# Substitutions at the interface between a nanobody and O13800

The target was the protein with UniProt accession O13800: MNQVTQFSGNSANLMLYWILKSYYSRFDRIMWIDTLGTFNPAALPLPCLEKTMLVRSFDAQGLKDAVDELESNLKSSEDQAYALCIDSFSNPIGLLMAQGNISFAHAFMMTLGRKCRILTRKFRLAVYLSTSLVYIKQLHLSKPALGNSWPFCLDHSYILEDQQHNKCLVHCNQSRKDLLGCSQLFLLLKGSFTHEYLTIDFYNGTPVSVSSKLHVSPSLYHSSTLNSPS

The starting binder was a nanobody (VHH) of 123 residues: DVQLVESGGGLVQPGGSLRLSCAASGRTFSSYAVGWFRQAPGKEREFIGAISGSGGSTYYAVSEKGRFTISRDNSKNTLYLQMNSLRPEDTAVYYCAAKEYFTAVFYSDYDYWGQGTLVTVSS

Modelled complex:
């Protein structure tokens, strides 16, 4: 509650469904911003859907309009707990950058991200974002999209690494708390976790189990240097 | 002022489809957020969905599990509601409504309302 959390990777949207399926009773209202047209209502229980507003926004202006609407909702119902899910935040920004004015797209992105973070401080709001990954060839590493300034808008960032046969590893990329590893994610996903990695099984695009095991992911450690940006 | 007139209601069999239209007259239709509501006999008025003035965002109450789709055609000043897989519990008077600015779509009064169009889903 009151934080901005990012999930990055091809399966990041499935984490958003899992969070809502597991925790919708903690929220009075839910807004889901669908920038890809891929929202699947069958992934959520009916009581969750009954408190969910689906917003379909396929460009940056539509994303801004949806966040402005959320702000109005928050101001009119300050005692209520809200969740905002954006699937995907990176798609409309990527389209805006593709129009050629990268400086404007960056400013737009940072303004919107700061607004989301301010709203989580002023109101009872949790924000969950999905973004794509970008491969950095020189580091042999994938990292969340949107560049080096974007993490300043986030409280937590997790990378989802797809595995064989409907499994996904969750790796903590960033946390602003004075807690070890992915402590905040443990609370959101339920269960006892002793490590920063989670294993999630998916069936037909729906998370069906979450487990925490002592685990070292080879794909997260194949880089020879962590402090050698190009 | 904007005036709103709904059309396309009628009798339809369960499982059928129906498209409602809302024609707007007056100035600056594109500056309004517009939406659909319904009210079944003996029940409270229910928000179905809305579309922003810019047309960049559409908003849905998802309790109907995605059976309804909202669109607008600004060249014709018309809002549409496409309803698929209709059920008897969808029987209601359907209202088009407009709000001059996009604030708290669920929880604020809309400024302008049509008179409604009746949809009856029955065999």
């Amino acid at each position: 509650m009151n934080q901005v959390t990012q999930f990055s990777g091809n399966s990041a949207n499935l984490m958003l469904y899992w969070i809502l399926k597991s925790y919708y009773s903690r929220f009075d209202r839910i807004m889901w911003i669908d920038t890809l047209g891929t929202f699947n209502p069958a992934a959520l229980p009916l009581p969750c859907l009954e408190k969910t507003m689906l917003v379909r926004s396929f460009d940056a202006q539509g994303l801004k309009d949806a966040v402005d609407e959320l702000e109005s909702n928050l101001k009119s119902s300050e005692d209520q707990a809200y969740a905002l899910c954006i699937d995907s935040f990176s798609n409309p920004i990527g389209l805006l950058m593709a129009q050629g004015n990268i400086s404007f797209a960056h400013a737009f992105m940072m303004t919107l991200g700061r607004k989301c973070r301010i709203l989580t401080r002023k109101f009872r709001l949790a924000v969950y974002l999905s973004t794509s990954l970008v491969y950095i060839k020189q580091l042999h590493l994938s990292k969340p999209a949107l560049g080096n300034s974007w993490p300043f808008c986030l409280d937590h960032s997790y990378i989802l690494e797809d595995q064989q046969h409907n499994k996904c590893l969750v790796h903590c990329n960033q946390s602003r708390k004075d807690l070890l590893g992915c402590s905040q994610l443990f609370l959101l996903l339920k269960g006892s976790f002793t490590h920063e990695y989670l294993t999630i099984d998916f069936y037909n695009g729906t998370p069906v189990s979450v487990s925490s095991k002592l685990h070292v992911s080879p794909s997260l450690y194949h880089s020879s240097t962590l402090n050698s940006p190009s | 002022d904007v005036q709103l007139v709904e059309s396309g209601g009628g009798l339809v069999q369960p499982g059928g489809s129906l498209r409602l239209s809302c024609a707007a007259s007056g100035r600056t239709f594109s500056s309004y957020a517009v939406g659909w509501f319904r009210q079944a006999p003996g029940k409270e008025r229910e928000f179905i969905g809305a579309i922003s003035g810019s047309g960049g965002s559409t908003y849905y109450a998802v309790s109907e599990k995605g059976r309804f789709t909202i669109s607008r055609d600004n060249s014709k000043n018309t809002l549409y509601l496409q309803m698929n897989s209709l059920r008897p519990e969808d029987t209601a008077v359907y209202y088009c409504a407009a709000k001059e600015y996009f604030t708290a779509v669920f929880y604020s009064d809309y400024d302008y309302w049509g008179q409604g169009t009746l949809v009856t889903v029955s065999s």

The site centred on a target strand, T52 to S57, and a helix carrying G62, D65 and E69. Binder T58 and Y60 paired with the strand through backbone hydrogen bonds, while CDR3 reached target E69, M53 and R29. Numbering is sequential along each chain and follows no antibody scheme.

All structures and changes in binding were computed, and none was measured. Each mutant was built from, and compared with, the best design up to that point, called the reference.

## CDR3 around target M53 and E69

The first mutant carried V105->I + F106->S + S108->E, and the predicted verdict was an equivalent binder. Serine gave up the packing of F106 on target M53, but I105 now lay against M53 and R29, and binder T103 took over hydrogen bonding to target E69. Position 108 made no lasting contact in either form. The rearranged loop may have compensated for the missing ring. The starting design remained the reference.

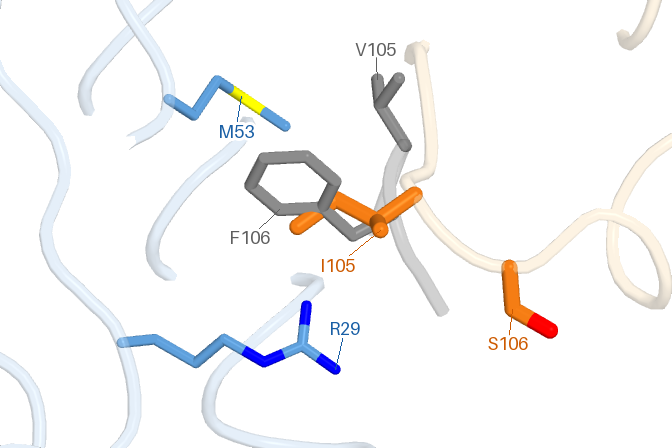
V105->I + F106->S near target R29 and M53, with the old binder superposed on the new pose, old side chains gray, new ones orange and target residues blue. These views use one predicted model apiece and draw its polar contacts as dashes; the text counts only contacts that most of the models share.

The single substitution F106->W was predicted to enhance affinity. Phenylalanine had touched only target M53, whereas tryptophan also reached R29, M31, N73 and Y82. The larger indole probably covered more of this patch, where flexible methionines and a tyrosine offer suitable surfaces for an aromatic ring. This mutant became the reference.

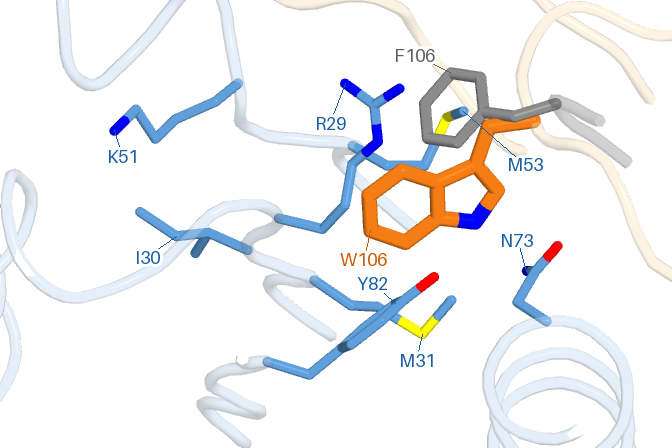
F106->W among target R29, M31, M53, N73 and Y82.

A104->R + W106->S gave no computed change from the reference. Serine lost the tryptophan's packing, and the binder framework lost packing on target L54 and F39. However, where alanine had only grazed the target, R104 hydrogen-bonded to N73, lay against it, and bonded to E69 through its backbone. These polar contacts may have offset the losses. Neither substitution was kept.

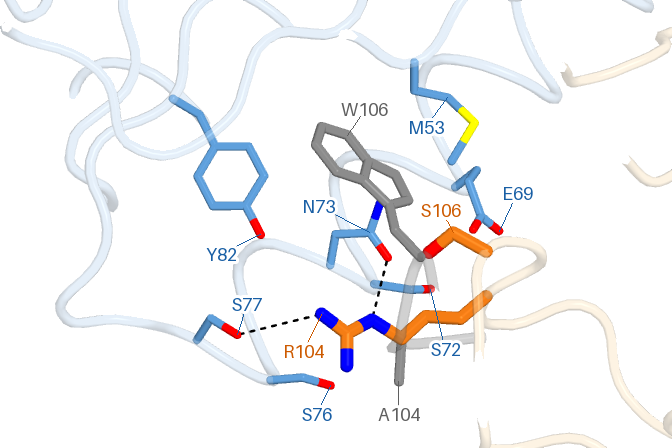
A104->R + W106->S with target M53, E69, N73 and Y82.

With A104->Y + W106->S, the modelled complex seemed more loosely bound. No reliable pose emerged, so contacts could not explain the decline. This mutant differed from the preceding one only at position 104, suggesting that tyrosine could not compensate for the missing tryptophan as arginine had. The reference kept A104 and W106.

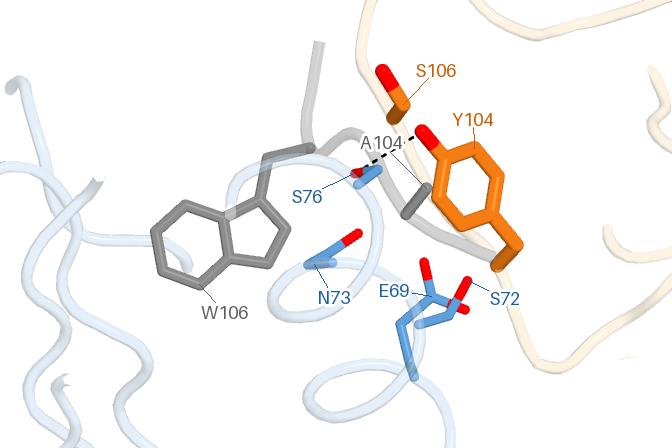
A104->Y + W106->S near target E69, S72, N73 and S76, with the old binder superposed on the new pose.

## CDR2 at the strand edge

The sequence containing G56->W + S57->L + T58->M + T103->Q was predicted to bind far more loosely. In the reference, binder S57 had hydrogen-bonded to target S57 and the G62 backbone, T58 had paired with target R56, and G56 and T103 had made only glancing contact. The mutant could not be placed with confidence and was discarded. Leucine lacks serine's hydroxyl, and bulky neighbours may have crowded the strand pairing, but no single substitution could be blamed.

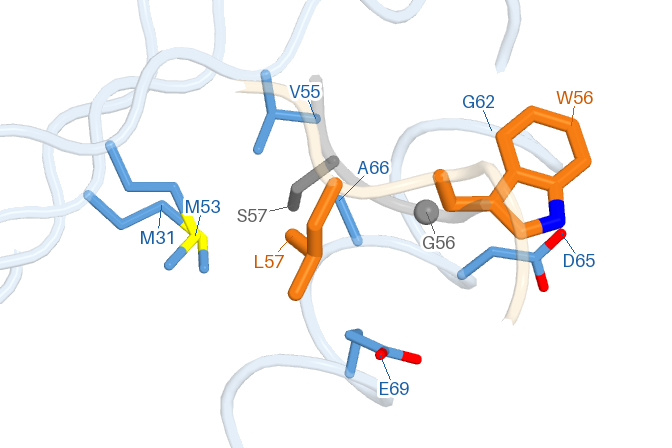
G56->W + S57->L near target V55, G62, D65 and A66, with the old binder superposed on the new pose.

## Position 106 and its CDR3 neighbours

Following F102->S + T103->R + W106->F + S108->E, the target was expected to be bound better than by the reference. The contacts did not explain this. S102 lost the packing of F102 on target E69, R103 only brushed E69, and E108 had no steady partner. F106 retained just M53 and N73 from the tryptophan's patch, and binder S57 lost its bond to target G62. The whole set was carried forward, with no member individually credited.

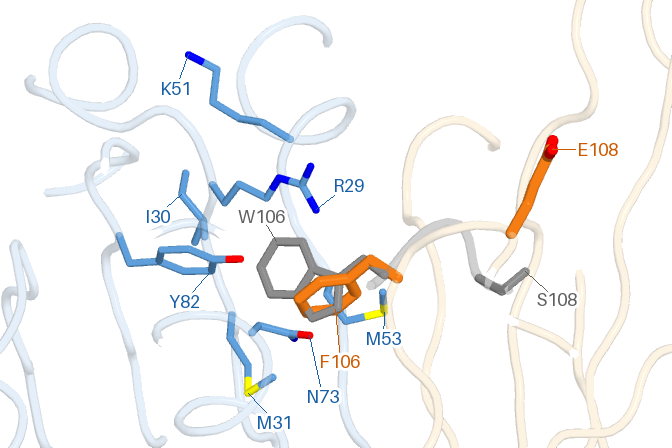
W106->F + S108->E with target R29, M31, M53, N73 and Y82.

For S102->F + F106->S + E108->S, the computed verdict was a severely impaired binder. Positions 102 and 108 had no stable contacts before or after. S106 merely skimmed target E69 where the ring had rested on M53 and N73, and binder Y107 lost its hydrogen bond to target R29. Uncompensated loss of packing was a plausible cause, although serine had been tolerated alongside I105 or R104, and the two reversions may also have mattered. The mutant was dropped.

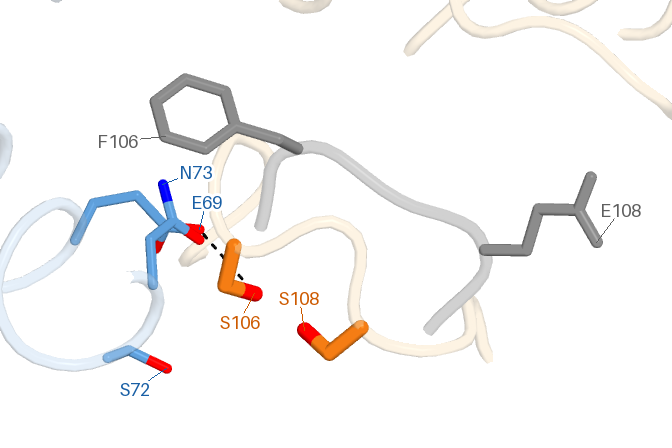
F106->S + E108->S near target E69, S72 and N73, with the old binder superposed on the new pose.

E100->P + F106->M was an affinity-neutral change in the model. Position 100 engaged the target in neither form, while M106 kept the contact with target M53 and gave up N73. A flexible hydrophobic chain could apparently stand in for the ring in this setting. The reference was unchanged.

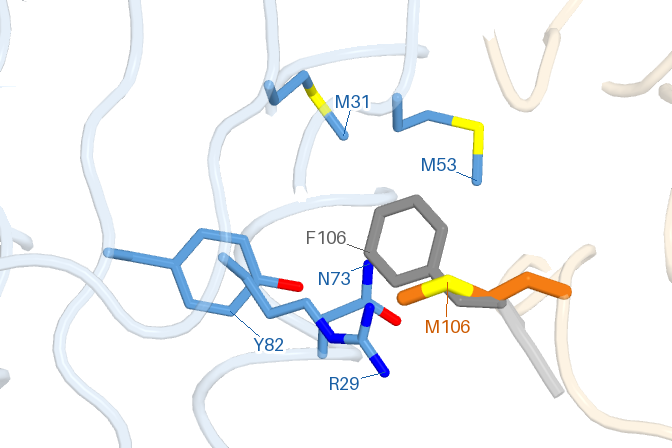
F106->M among target R29, M31, M53, N73 and Y82.

## CDR2 and the adjoining framework

T58->E registered no predicted change from the reference. Glutamate preserved the backbone bond to target R56, added a salt bridge to it and lay against target F58. Further contacts formed nearby, but binder V62 lost its backbone bond to target T52, and Y107 its packing on target R29. Those losses, or the cost of taking charged groups out of water, may have cancelled the gains. T58 was retained.

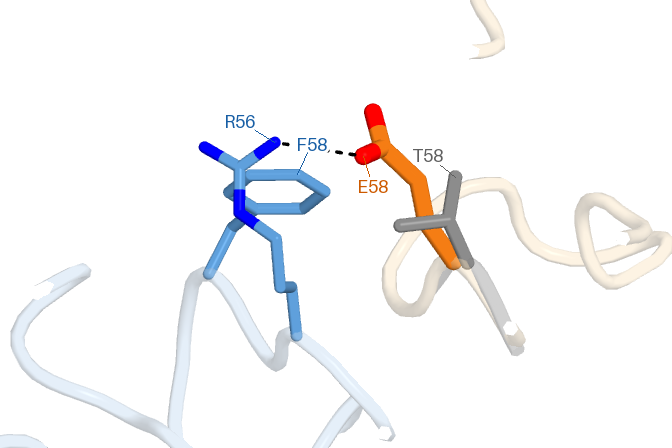
T58->E beside target R56 and F58.

With Y59->F, the complex appeared more loosely bound in the prediction. The ring still contacted target M53, V55 and E69 and additionally reached A66. Despite some gains elsewhere, binder F47 left target M53, and V62 lost its backbone bond to target T52. The tyrosine hydroxyl may have suited the polar surroundings of E69, but it had shown no hydrogen bond to the target, so the cause remained uncertain. Y59 stayed.

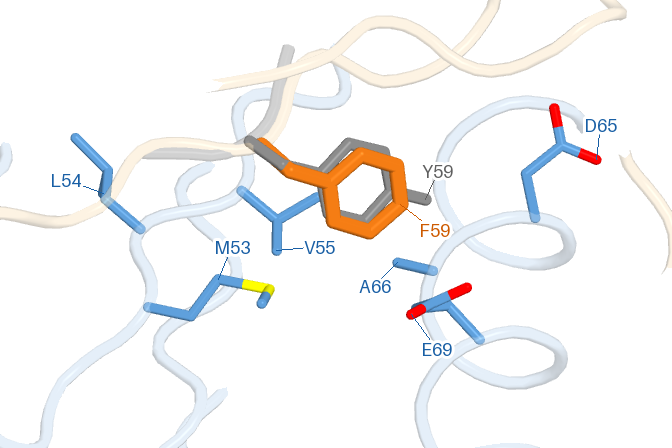
Y59->F against target M53, V55, A66 and E69.

The sequence containing G56->N + S57->T + V62->L was computed to bind more tightly. N56 hydrogen-bonded to target D59, where glycine had lacked a steady partner. T57 kept the hydrogen bond to target S57 and added packing, as its extra methyl group would allow. In the framework, L62 met the same target residues as valine (F39, L49, T52 and L54), perhaps filling this largely hydrophobic patch more fully. Binder K65 also gained contact with target L46 and Y101 bonded to target D65, while Y59 and Y107 lost packing on E69 and R29, respectively. All three substitutions entered the reference, their separate contributions unresolved.

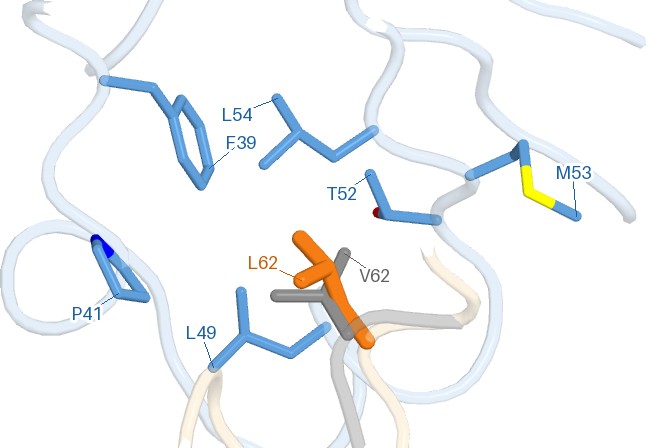
V62->L among target F39, P41, L49, T52 and L54.

## The polar rim near target D59 and E69

Following S54->R + V105->M + F106->Y, the target was expected to be bound about as well as by the reference. R54 scarcely reached target Q61, and M105 kept a backbone bond to E69, which needs no particular side chain. Y106 hydrogen-bonded to target R29 and N73 and stayed on M53, but no longer packed against M31 or E69. Framework contacts with target T52 and L46 were also reduced, so gains and losses may have balanced. The set was not adopted.

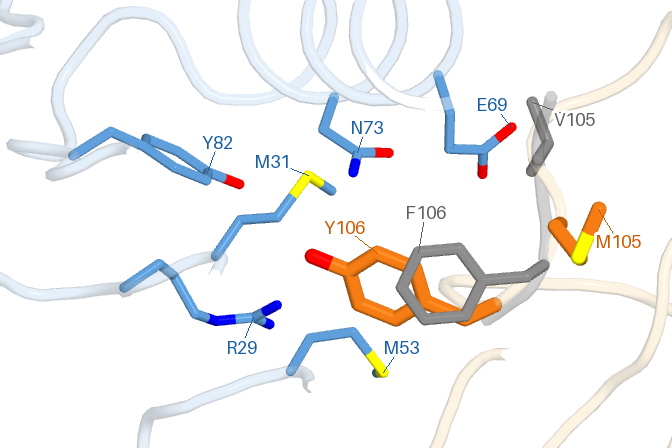
V105->M + F106->Y near target R29, M53, E69 and N73, with the old binder superposed on the new pose.

For N56->E + V105->N, the modelled verdict was an equivalent binder. E56 replaced the hydrogen bond to target D59 with a nearby like charge, while N105 kept the backbone bond to target E69 and added a bond to S72. Binder F106 lost its packing, although Y107 moved onto target M53. The new contacts may have masked any repulsion, or the D59 bond may have contributed little. The reference stood.

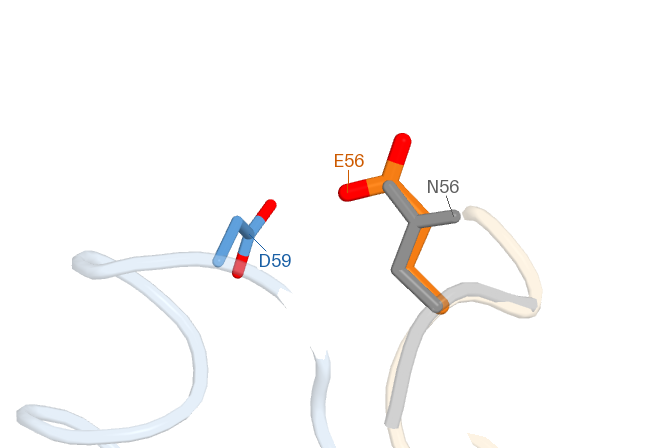
N56->E beside target D59.

A104->L was predicted to be affinity-neutral. Alanine had lightly touched target E69, and leucine bonded to it through the backbone, with no packing for its larger side chain. Neighbouring R103 gained contacts with target D68 and a salt bridge to E71. Such polar contacts compete with water, which may explain why they brought no evident benefit. A104 was kept.

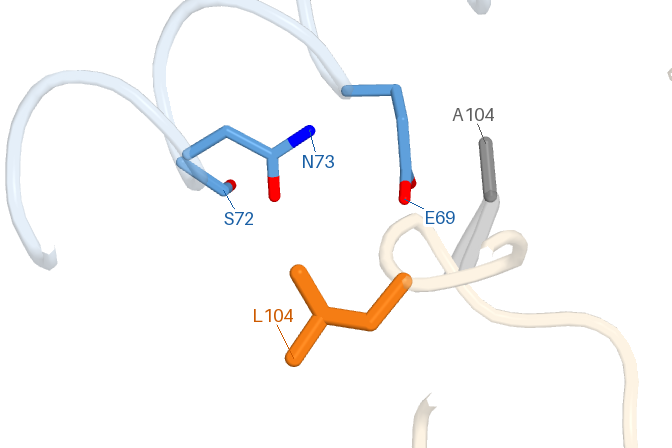
A104->L near target E69, S72 and N73, with the old binder superposed on the new pose.

## The interface as a whole

The best design carried G56->N + S57->T + V62->L + F102->S + T103->R + S108->E, with position 106 back at its original phenylalanine. It was predicted to bind far better than the starting nanobody, and its interface was modelled with moderate confidence.

Its sequence was: DVQLVESGGGLVQPGGSLRLSCAASGRTFSSYAVGWFRQAPGKEREFIGAISGSGNTTYYALSEKGRFTISRDNSKNTLYLQMNSLRPEDTAVYYCAAKEYSRAVFYEDYDYWGQGTLVTVSS

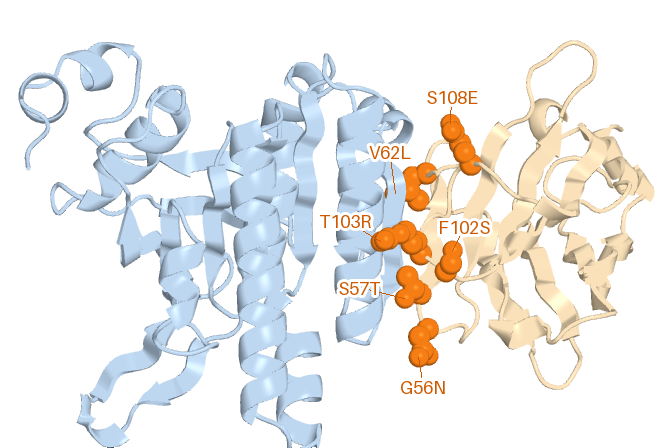
The final complex, with the target pale blue, the binder pale orange and side chains that differ from the start as orange spheres.

The predictions favored a binder whose backbone at positions 58 and 60 paired with target R56 and L54, with tyrosine rather than phenylalanine at 59. Around this core they favored, as a group, asparagine at 56, a small hydroxyl-bearing residue at 57, and leucine at 62 against target F39, L49 and L54. In CDR3 they favored backbone bonding to target E69 and generally an aromatic or other hydrophobic residue at 106 over target M53. Tryptophan helped there in isolation, although phenylalanine combined with S102, R103 and E108 did better.

The changes to avoid were bulky residues introduced together across binder positions 56 to 58, and serine at 106 without compensating contacts nearby. Added salt bridges at the rim gave no predicted advantage.